# Tuning a minibinder against a Sphingomonas DUF3828 protein

The target is a DUF3828 domain-containing protein from Sphingomonas, possibly one domain of it: MILFLLAAAAAQPAAETPRAFMQHLYASYRVRDYSPFDHPDRVFAPRLAAALAEDSKLANGEVGYLDGDPVCQCQDTAGMRATVVKVSQRDARNAVVEVSIGFTGDKPRKARFSLERGGSEWRIADVSSADEPSLLRAVEESNRKQRRKH

The starting minibinder has 63 residues: MEIVAIVLRSEDEDGNARYAAYVRDEDGRVQRYFFLRTPSGELEFLRTSPYYISERSLEALRR

Co-folded model of the target and the binder:
């Protein structure tokens, strides 16, 4: 008689890697009118999502600190191609993914995404680029300044 | 260096107007420059954005 205790143990999917998270995120741009801001809780870690939400609220219909999509480093996605060029995973919950982002007729741009894992899913905790060492710090500083005007 | 477009982004209740100037550099890359114009007419540079914008989107700004 073969005793088999299978059903519950067999259902676990493999955890998504930092590379796969970023690749799937960029694949979403194939859908017309996709924006990471459609569901920011699926893209951004809680602290970054909160900072970006406050920036939008404080702007109150004006231009806030953020004036585009930090994932593509762009205002529109026409001709966008993104390639993961480096992954550095510090531990089970923290990774950095460097991406080269190209647009037709333009030099590629590089961005580094600090990813954190809360529970089973990766999220973007911060973004670094040549002109902006930390999006999180820049937005939080802008929010602090704008709060003082009230 | 060439100014491609200037767009009024917003105007607040105090009469401060926020503009974006789209400027093409010598390499052909377009950057956005954000300005505040006070009610007295003074211009204050706020910041730049190097975020990519397509030629189609630039053309749409000119209407």
């Amino acid at each position: 008689m073969i005793l088999f205790l299978l059903a519950a143990a067999a259902a676990q999917p493999a955890a998504e890697t930092p590379r796969a998270f970023m690749q799937h995120l960029y694949a979403s741009y194939r859908v017309r009118d996709y924006s990471p801001f459609d569901h920011p809780d699926r893209v951004f870690a809680p602290r970054l999502a909160a900072a970006l939400a406050e920036d939008s609220k404080l702007a109150n219909g004006e231009v806030g600190y953020l004036d585009g999509d930090p994932v593509c480093q762009c205002q529109d996605t026409a001709g966008m191609r993104a390639t993961v060029v480096k992954v550095s995973q510090r531990d089970a919950r923290n990774a950095v993914v460097e991406v080269s982002i190209g647009f037709t007729g333009d030099k590629p741009r590089k961005a580094r995404f600090s990813l954190e894992r809360g529970g089973s899913e990766w999220r973007i905790a911060d973004v670094s680029s040549a002109d902006e060492p930390s999006l999180l710090r820049a937005v939080e500083e802008s929010n602090r300044k704008q709060r003082r005007k009230h | 260096m060439e100014i491609v477009a200037i767009v009024l982004r917003s105007e607040d209740e105090d009469g401060n107007a926020r503009y974006a100037a789209y400027v093409r550099d010598e390499d052909g890359r377009v950057q956005r420059y954000f300005f505040l114009r006070t009610p007295s007419g003074e211009l204050e540079f706020l910041r730049t954005s190097p975020y990519y914008i397509s030629e189609r989107s630039l053309e749409a700004l000119r209407r």

The site consists mostly of target loops, including the stretch from E62 to D76 and the acidic D106 and D131, with F103 and R109 on strands. The binder meets it with four strands, a loop and the start of a helix.

All structures and binding effects here come from prediction, not from laboratory tests. Substitutions are always in the binder, and each variant is built from and compared with the incumbent, the best design so far.

## 1. F34->Y

Problem: How does F34->Y rate as a change to binding?

Solution: Beneficial, the prediction says, and it becomes the incumbent. On strand 3, F34 rests against target V63 and D67. Tyrosine keeps both contacts, and its hydroxyl adds a hydrogen bond to that aspartate, a plausible source of the gain.

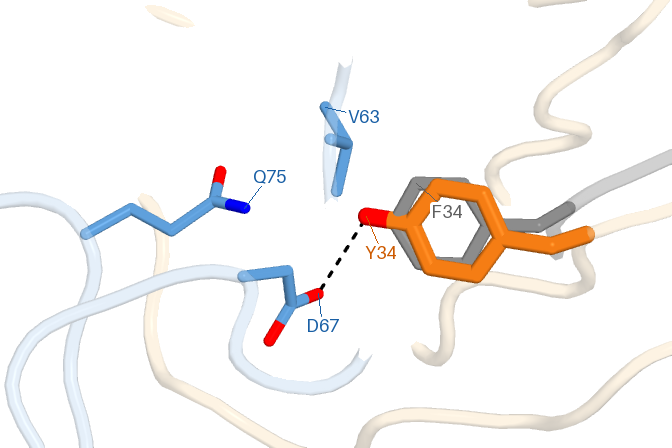
F34->Y beside target V63, D67 and Q75, with the old side chain gray, the new one orange and target residues blue. Here and below, any dashes link polar atoms that lie close in one sampled model; the description keeps to bonds found in a majority of the models.

## 2. Y51->I

Problem: Which binds more strongly, Y51->I or the incumbent?

Solution: The incumbent, by a wide predicted margin. Loop residue Y51 lies against target L66, G68, D69, P70, Q73 and C74. With isoleucine, no reliable complex emerges; a short, branched side chain probably cannot cover that surface.

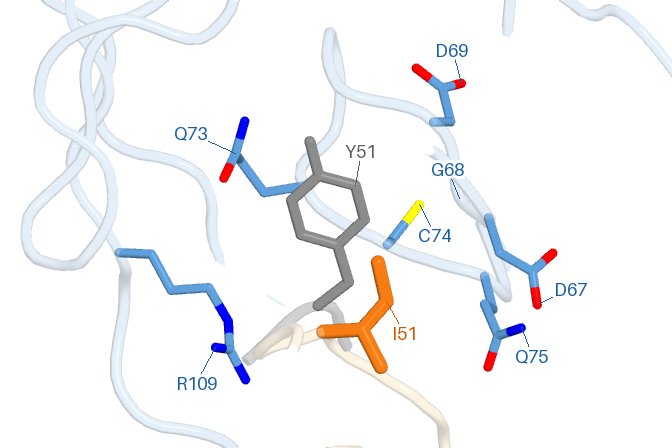
Y51->I near target D67, G68, D69, Q73 and C74.

## 3. R32->Y and R47->Q

Problem: Would R32->Y with R47->Q be preferred over the incumbent?

Solution: No, predicted binding is far weaker. On strand 3, R32 forms a salt bridge with target D67; on strand 4, R47 lies against target Y65 and hydrogen-bonds to its backbone. Both positive charges disappear and the placement becomes uncertain, but the two effects cannot be separated here.

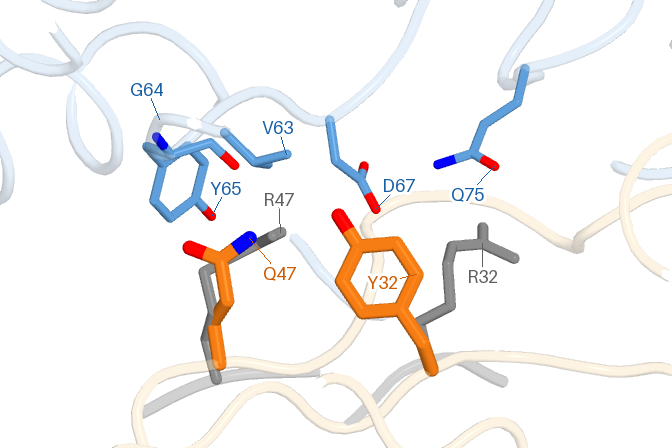
R32->Y and R47->Q overlaid on the earlier pose, near target Y65, D67 and Q75.

## 4. R47->Q

Problem: Does R47->Q alone lose affinity?

Solution: Yes, predicted affinity falls sharply, with no dependable binding mode. In this background, the shorter, neutral glutamine apparently cannot replace arginine beside target Y65.

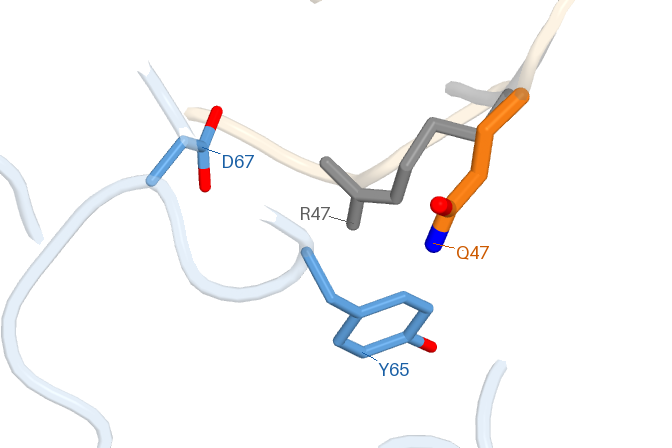
R47->Q overlaid on the earlier pose, near target Y65 and D67.

## 5. Y22->W and S49->E

Problem: Does Y22->W with S49->E tighten or loosen the modelled complex?

Solution: It loosens it greatly, leaving the arrangement unresolved. Y22 on strand 2 only grazes target Q75, while S49 on strand 4 hydrogen-bonds to target D67. Glutamate could repel that aspartate, though tryptophan's bulk may also matter.

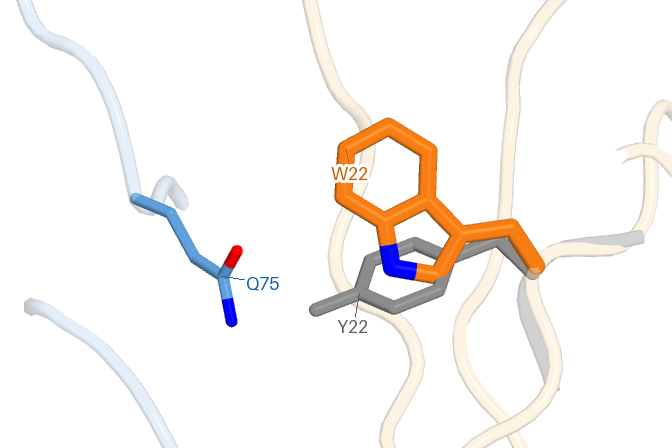
Y22->W overlaid on the earlier pose, near target Q75.

## 6. R9->F and S57->A

Problem: How does R9->F with S57->A rate?

Solution: Neutral in the prediction, so the incumbent stays. On strand 1, F9 settles against target V63, which R9 only brushed. Helix residue 57 loses its hydrogen bond to target D76, as does the backbone of binder S54. Gain and loss may cancel.

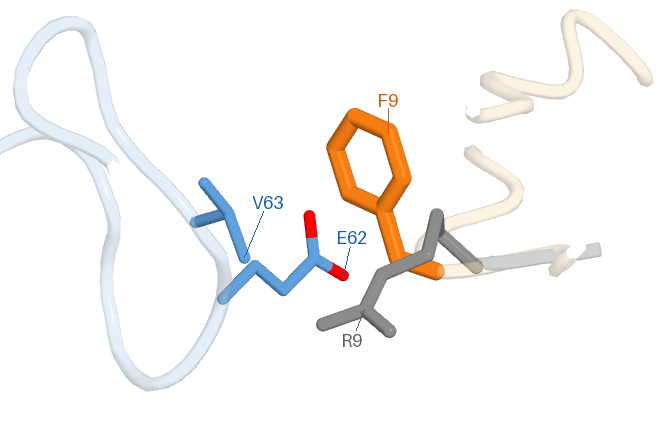
R9->F near target E62 and V63.

## 7. E11->V and P50->S

Problem: Which binds more strongly, E11->V with P50->S or the incumbent?

Solution: The variant is predicted stronger, and both substitutions carry forward. In the loop, S50 keeps proline's backbone hydrogen bond to target R109 and adds a bond to target D131. That may explain the gain, although position 11 on strand 1 could contribute despite making no lasting contact before or after.

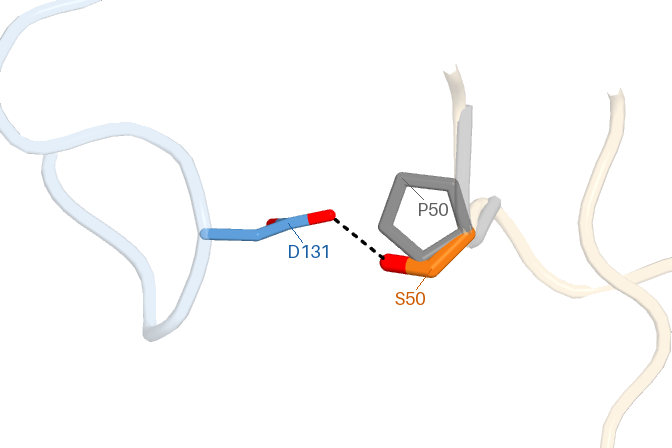
P50->S near target D131.

## 8. Y52->G and I53->L

Problem: Would Y52->G with I53->L be preferred?

Solution: No, the incumbent is predicted to bind far better, and the variant cannot be placed reliably. Loop residue Y52 pairs its backbone with target Q73 and Q75 and rests on target C74, F103 and D106. Glycine removes the ring and adds flexibility, making it a likelier cause than replacing I53, which hardly meets the target.

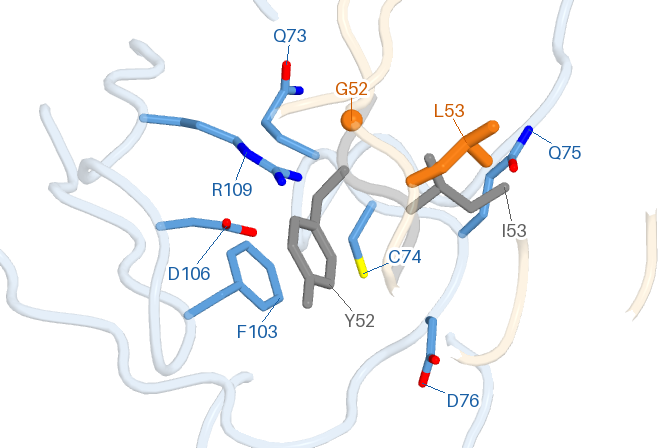
Y52->G and I53->L near target Q73, C74, Q75, D76, F103 and D106.

## 9. R9->L and Y52->H

Problem: Does R9->L with Y52->H lose affinity?

Solution: No, it gains predicted affinity and becomes the incumbent. L9 makes a nonpolar contact with target V63. H52 preserves the backbone pairing and the packing on target C74 and F103, while adding a hydrogen bond to target D106. Elsewhere, binder R18 and Y22 gain hydrogen bonds and S10 loses one. Either substitution could be responsible.

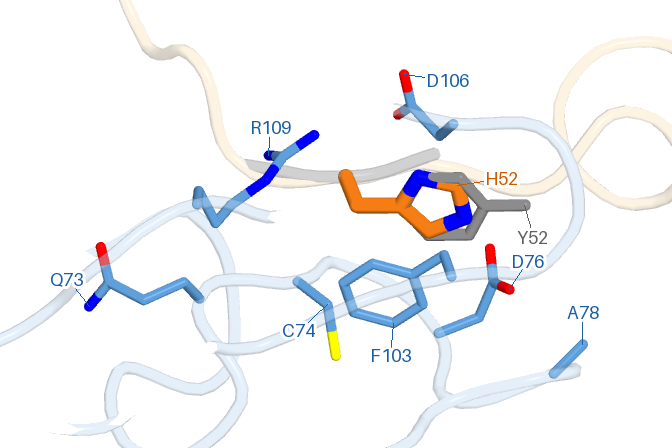
Y52->H near target Q73, C74, F103 and D106.

## 10. R18->H

Problem: Does R18->H tighten or loosen the modelled complex?

Solution: Neither, and the incumbent stays. Position 18 on strand 2 loses its hydrogen bond to the backbone of target V63, and binder Y22 loses its bond to target Q75. Both seem dispensable.

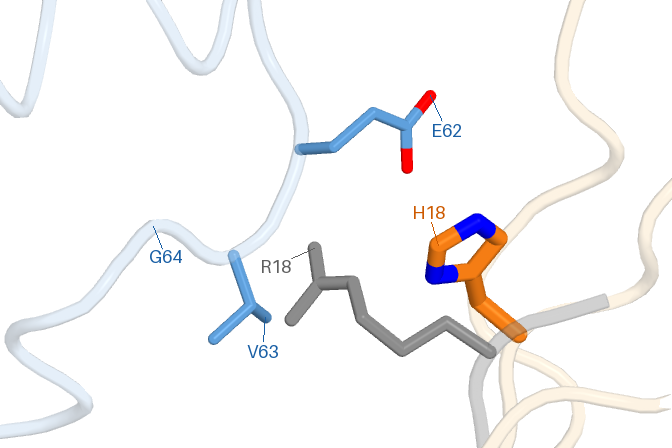
R18->H near target E62, V63 and G64.

## 11. L9->K and R47->F

Problem: How does L9->K with R47->F rate?

Solution: Harmful, according to the prediction. Charged K9 gives up the packing on target V63. F47 still lies against target Y65, but its side chain cannot hydrogen-bond to that backbone. Either loss could account for the decline.

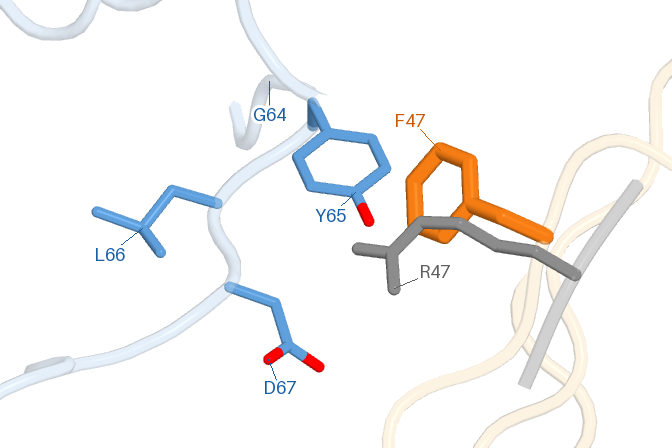
R47->F near target G64, Y65, L66 and D67.

## 12. E13->R and L43->Y

Problem: Which binds more strongly, E13->R with L43->Y or the incumbent?

Solution: They look equivalent in the prediction, so neither substitution is kept. Loop position 13, previously without a lasting contact, now hydrogen-bonds to the backbone of target K149. Position 43 on strand 4 stays out of the interface.

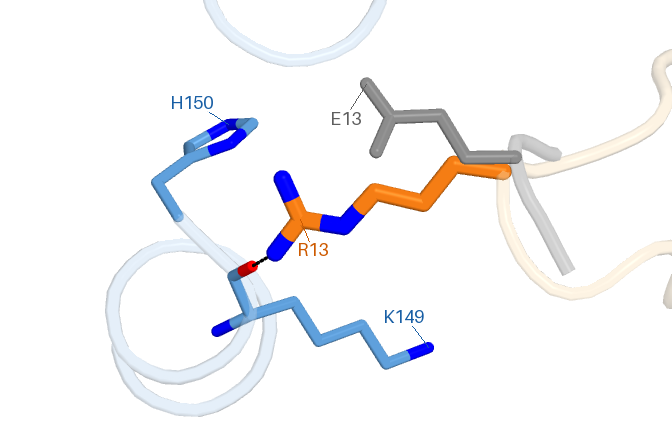
E13->R near target K149 and H150.

## 13. Y34->L and Y51->S

Problem: Would Y34->L with Y51->S be preferred?

Solution: No, the incumbent is expected to bind much better. L34 loses the hydrogen bond to target D67, as does binder S49. S51 hydrogen-bonds to target C74 and Q75 but abandons tyrosine's broad packing. The new bonds seem a poor exchange for the two aromatic side chains.

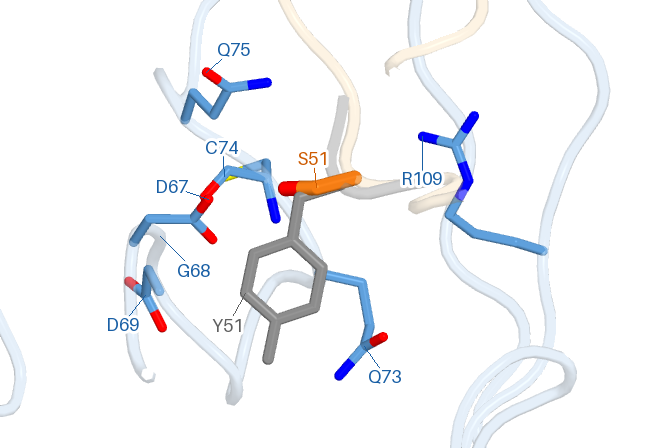
Y51->S near target D67, G68, D69, Q73, C74 and Q75.

## 14. E13->R and E44->R

Problem: Does E13->R with E44->R lose affinity?

Solution: No, predicted affinity is about unchanged, and the incumbent stays. R13 again reaches the backbone of target K149, while position 44 on strand 4 makes no sustained contact with either charge. Positive charge at these peripheral positions seems to add little.

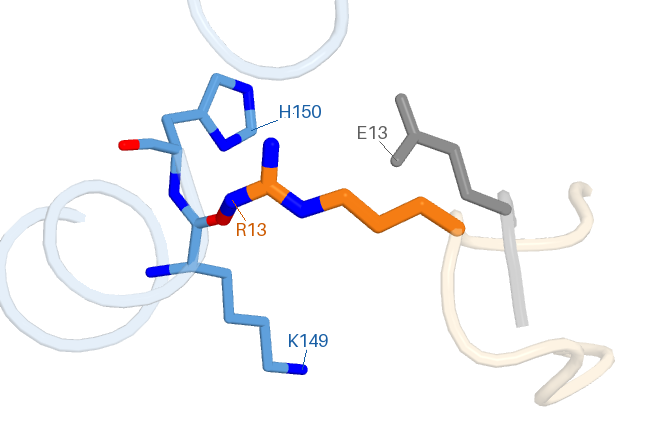
E13->R beside target K149 and H150.

## 15. L43->Y

Problem: Does L43->Y alone tighten or loosen the modelled complex?

Solution: Neither, so it is not kept. Tyrosine, like leucine, makes no lasting target contact here, and binder R29 loses its packing on target K107 at no evident cost.

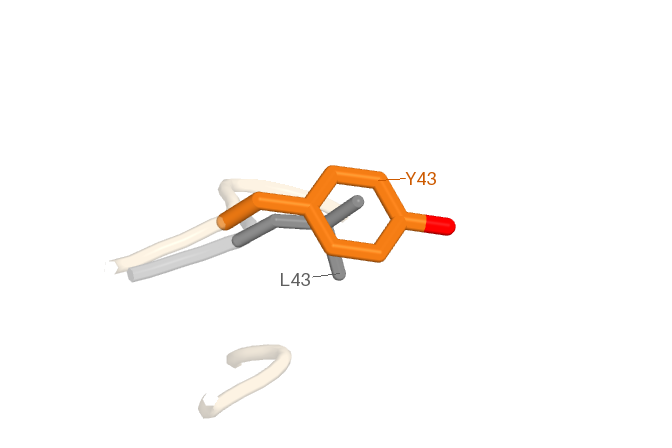
L43->Y, with no target residue close enough to draw.

## 16. Y51->F and H52->T

Problem: How does Y51->F with H52->T rate?

Solution: Very harmful in the prediction, with no trustworthy binding mode. F51 keeps a ring but lacks the hydroxyl, while T52 removes the ring that lay against target C74 and F103. The pair cannot show whether phenylalanine alone would be tolerated.

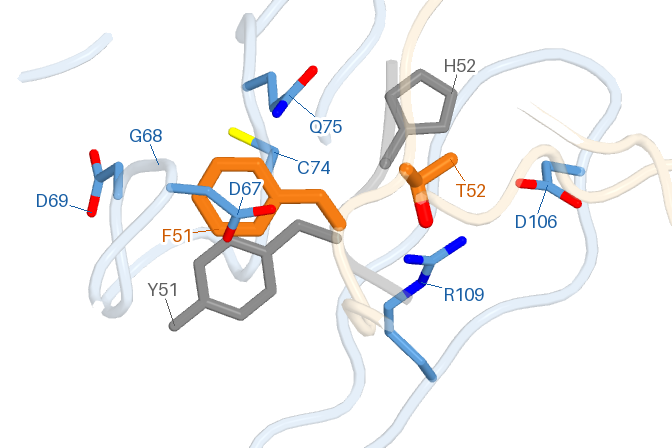
Y51->F and H52->T overlaid on the earlier pose, near target D67, G68, C74, Q75 and D106.

## 17. R47->Q and I53->T

Problem: Which binds more strongly, R47->Q with I53->T or the incumbent?

Solution: Neither is predicted stronger, so the incumbent stays. Q47 packs against target Y65 and hydrogen-bonds to the backbone of target G64 and Y65, while T53 adds a bond to target Q75. R47->Q was very costly in variant 4, so T53 or the substitutions adopted since then may compensate.

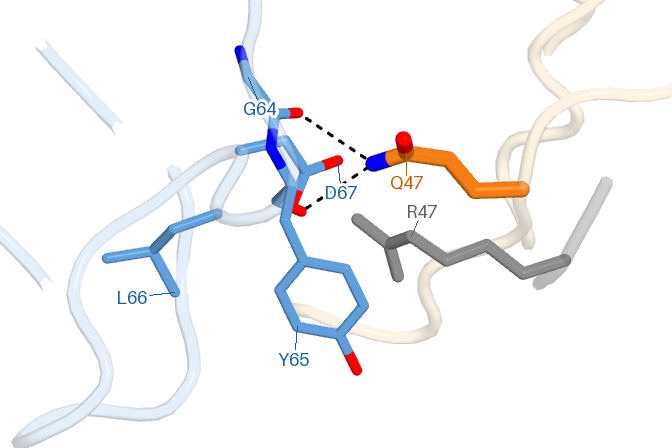
R47->Q near target G64, Y65, L66 and D67.

## What the target wants

The best design is variant 9, which carries R9->L, E11->V, F34->Y, P50->S and Y52->H. It has a confidently modelled interface and is predicted to bind far better than the start.

Its sequence is: MEIVAIVLLSVDEDGNARYAAYVRDEDGRVQRYYFLRTPSGELEFLRTSSYHISERSLEALRR

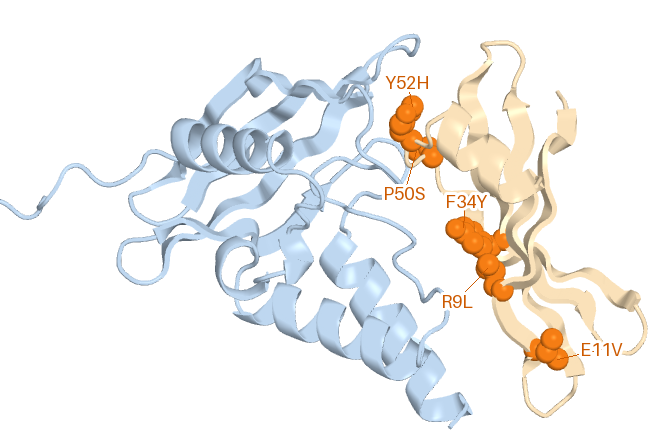
The final complex, with the target pale blue, the binder pale orange and side chains that differ from the start as orange spheres.

The predictions favor two adjacent rings in the binder's loop: tyrosine at 51, spread across the target's L66 to C74 loop, and histidine at 52, against target C74 and F103 and bonded to target D106.

Around them, they favor partners for the target's aspartates. Binder R32, Y34 and S49 engage target D67, S50 reaches target D131, and S54 and S57 meet target D76. Of these, only the Y34 hydroxyl is tested alone. Position 9 appears to suit a nonpolar side chain against target V63. Position 47 appears to need a hydrogen-bond donor for the backbone of target Y65, with arginine the safer choice.

The predictions argue against losing the ring at 51 and, less certainly because other substitutions came along, against losing the ring at 52 or placing an acid at 49. The changes tried at 13, 18, 43 and 44 offer no predicted benefit.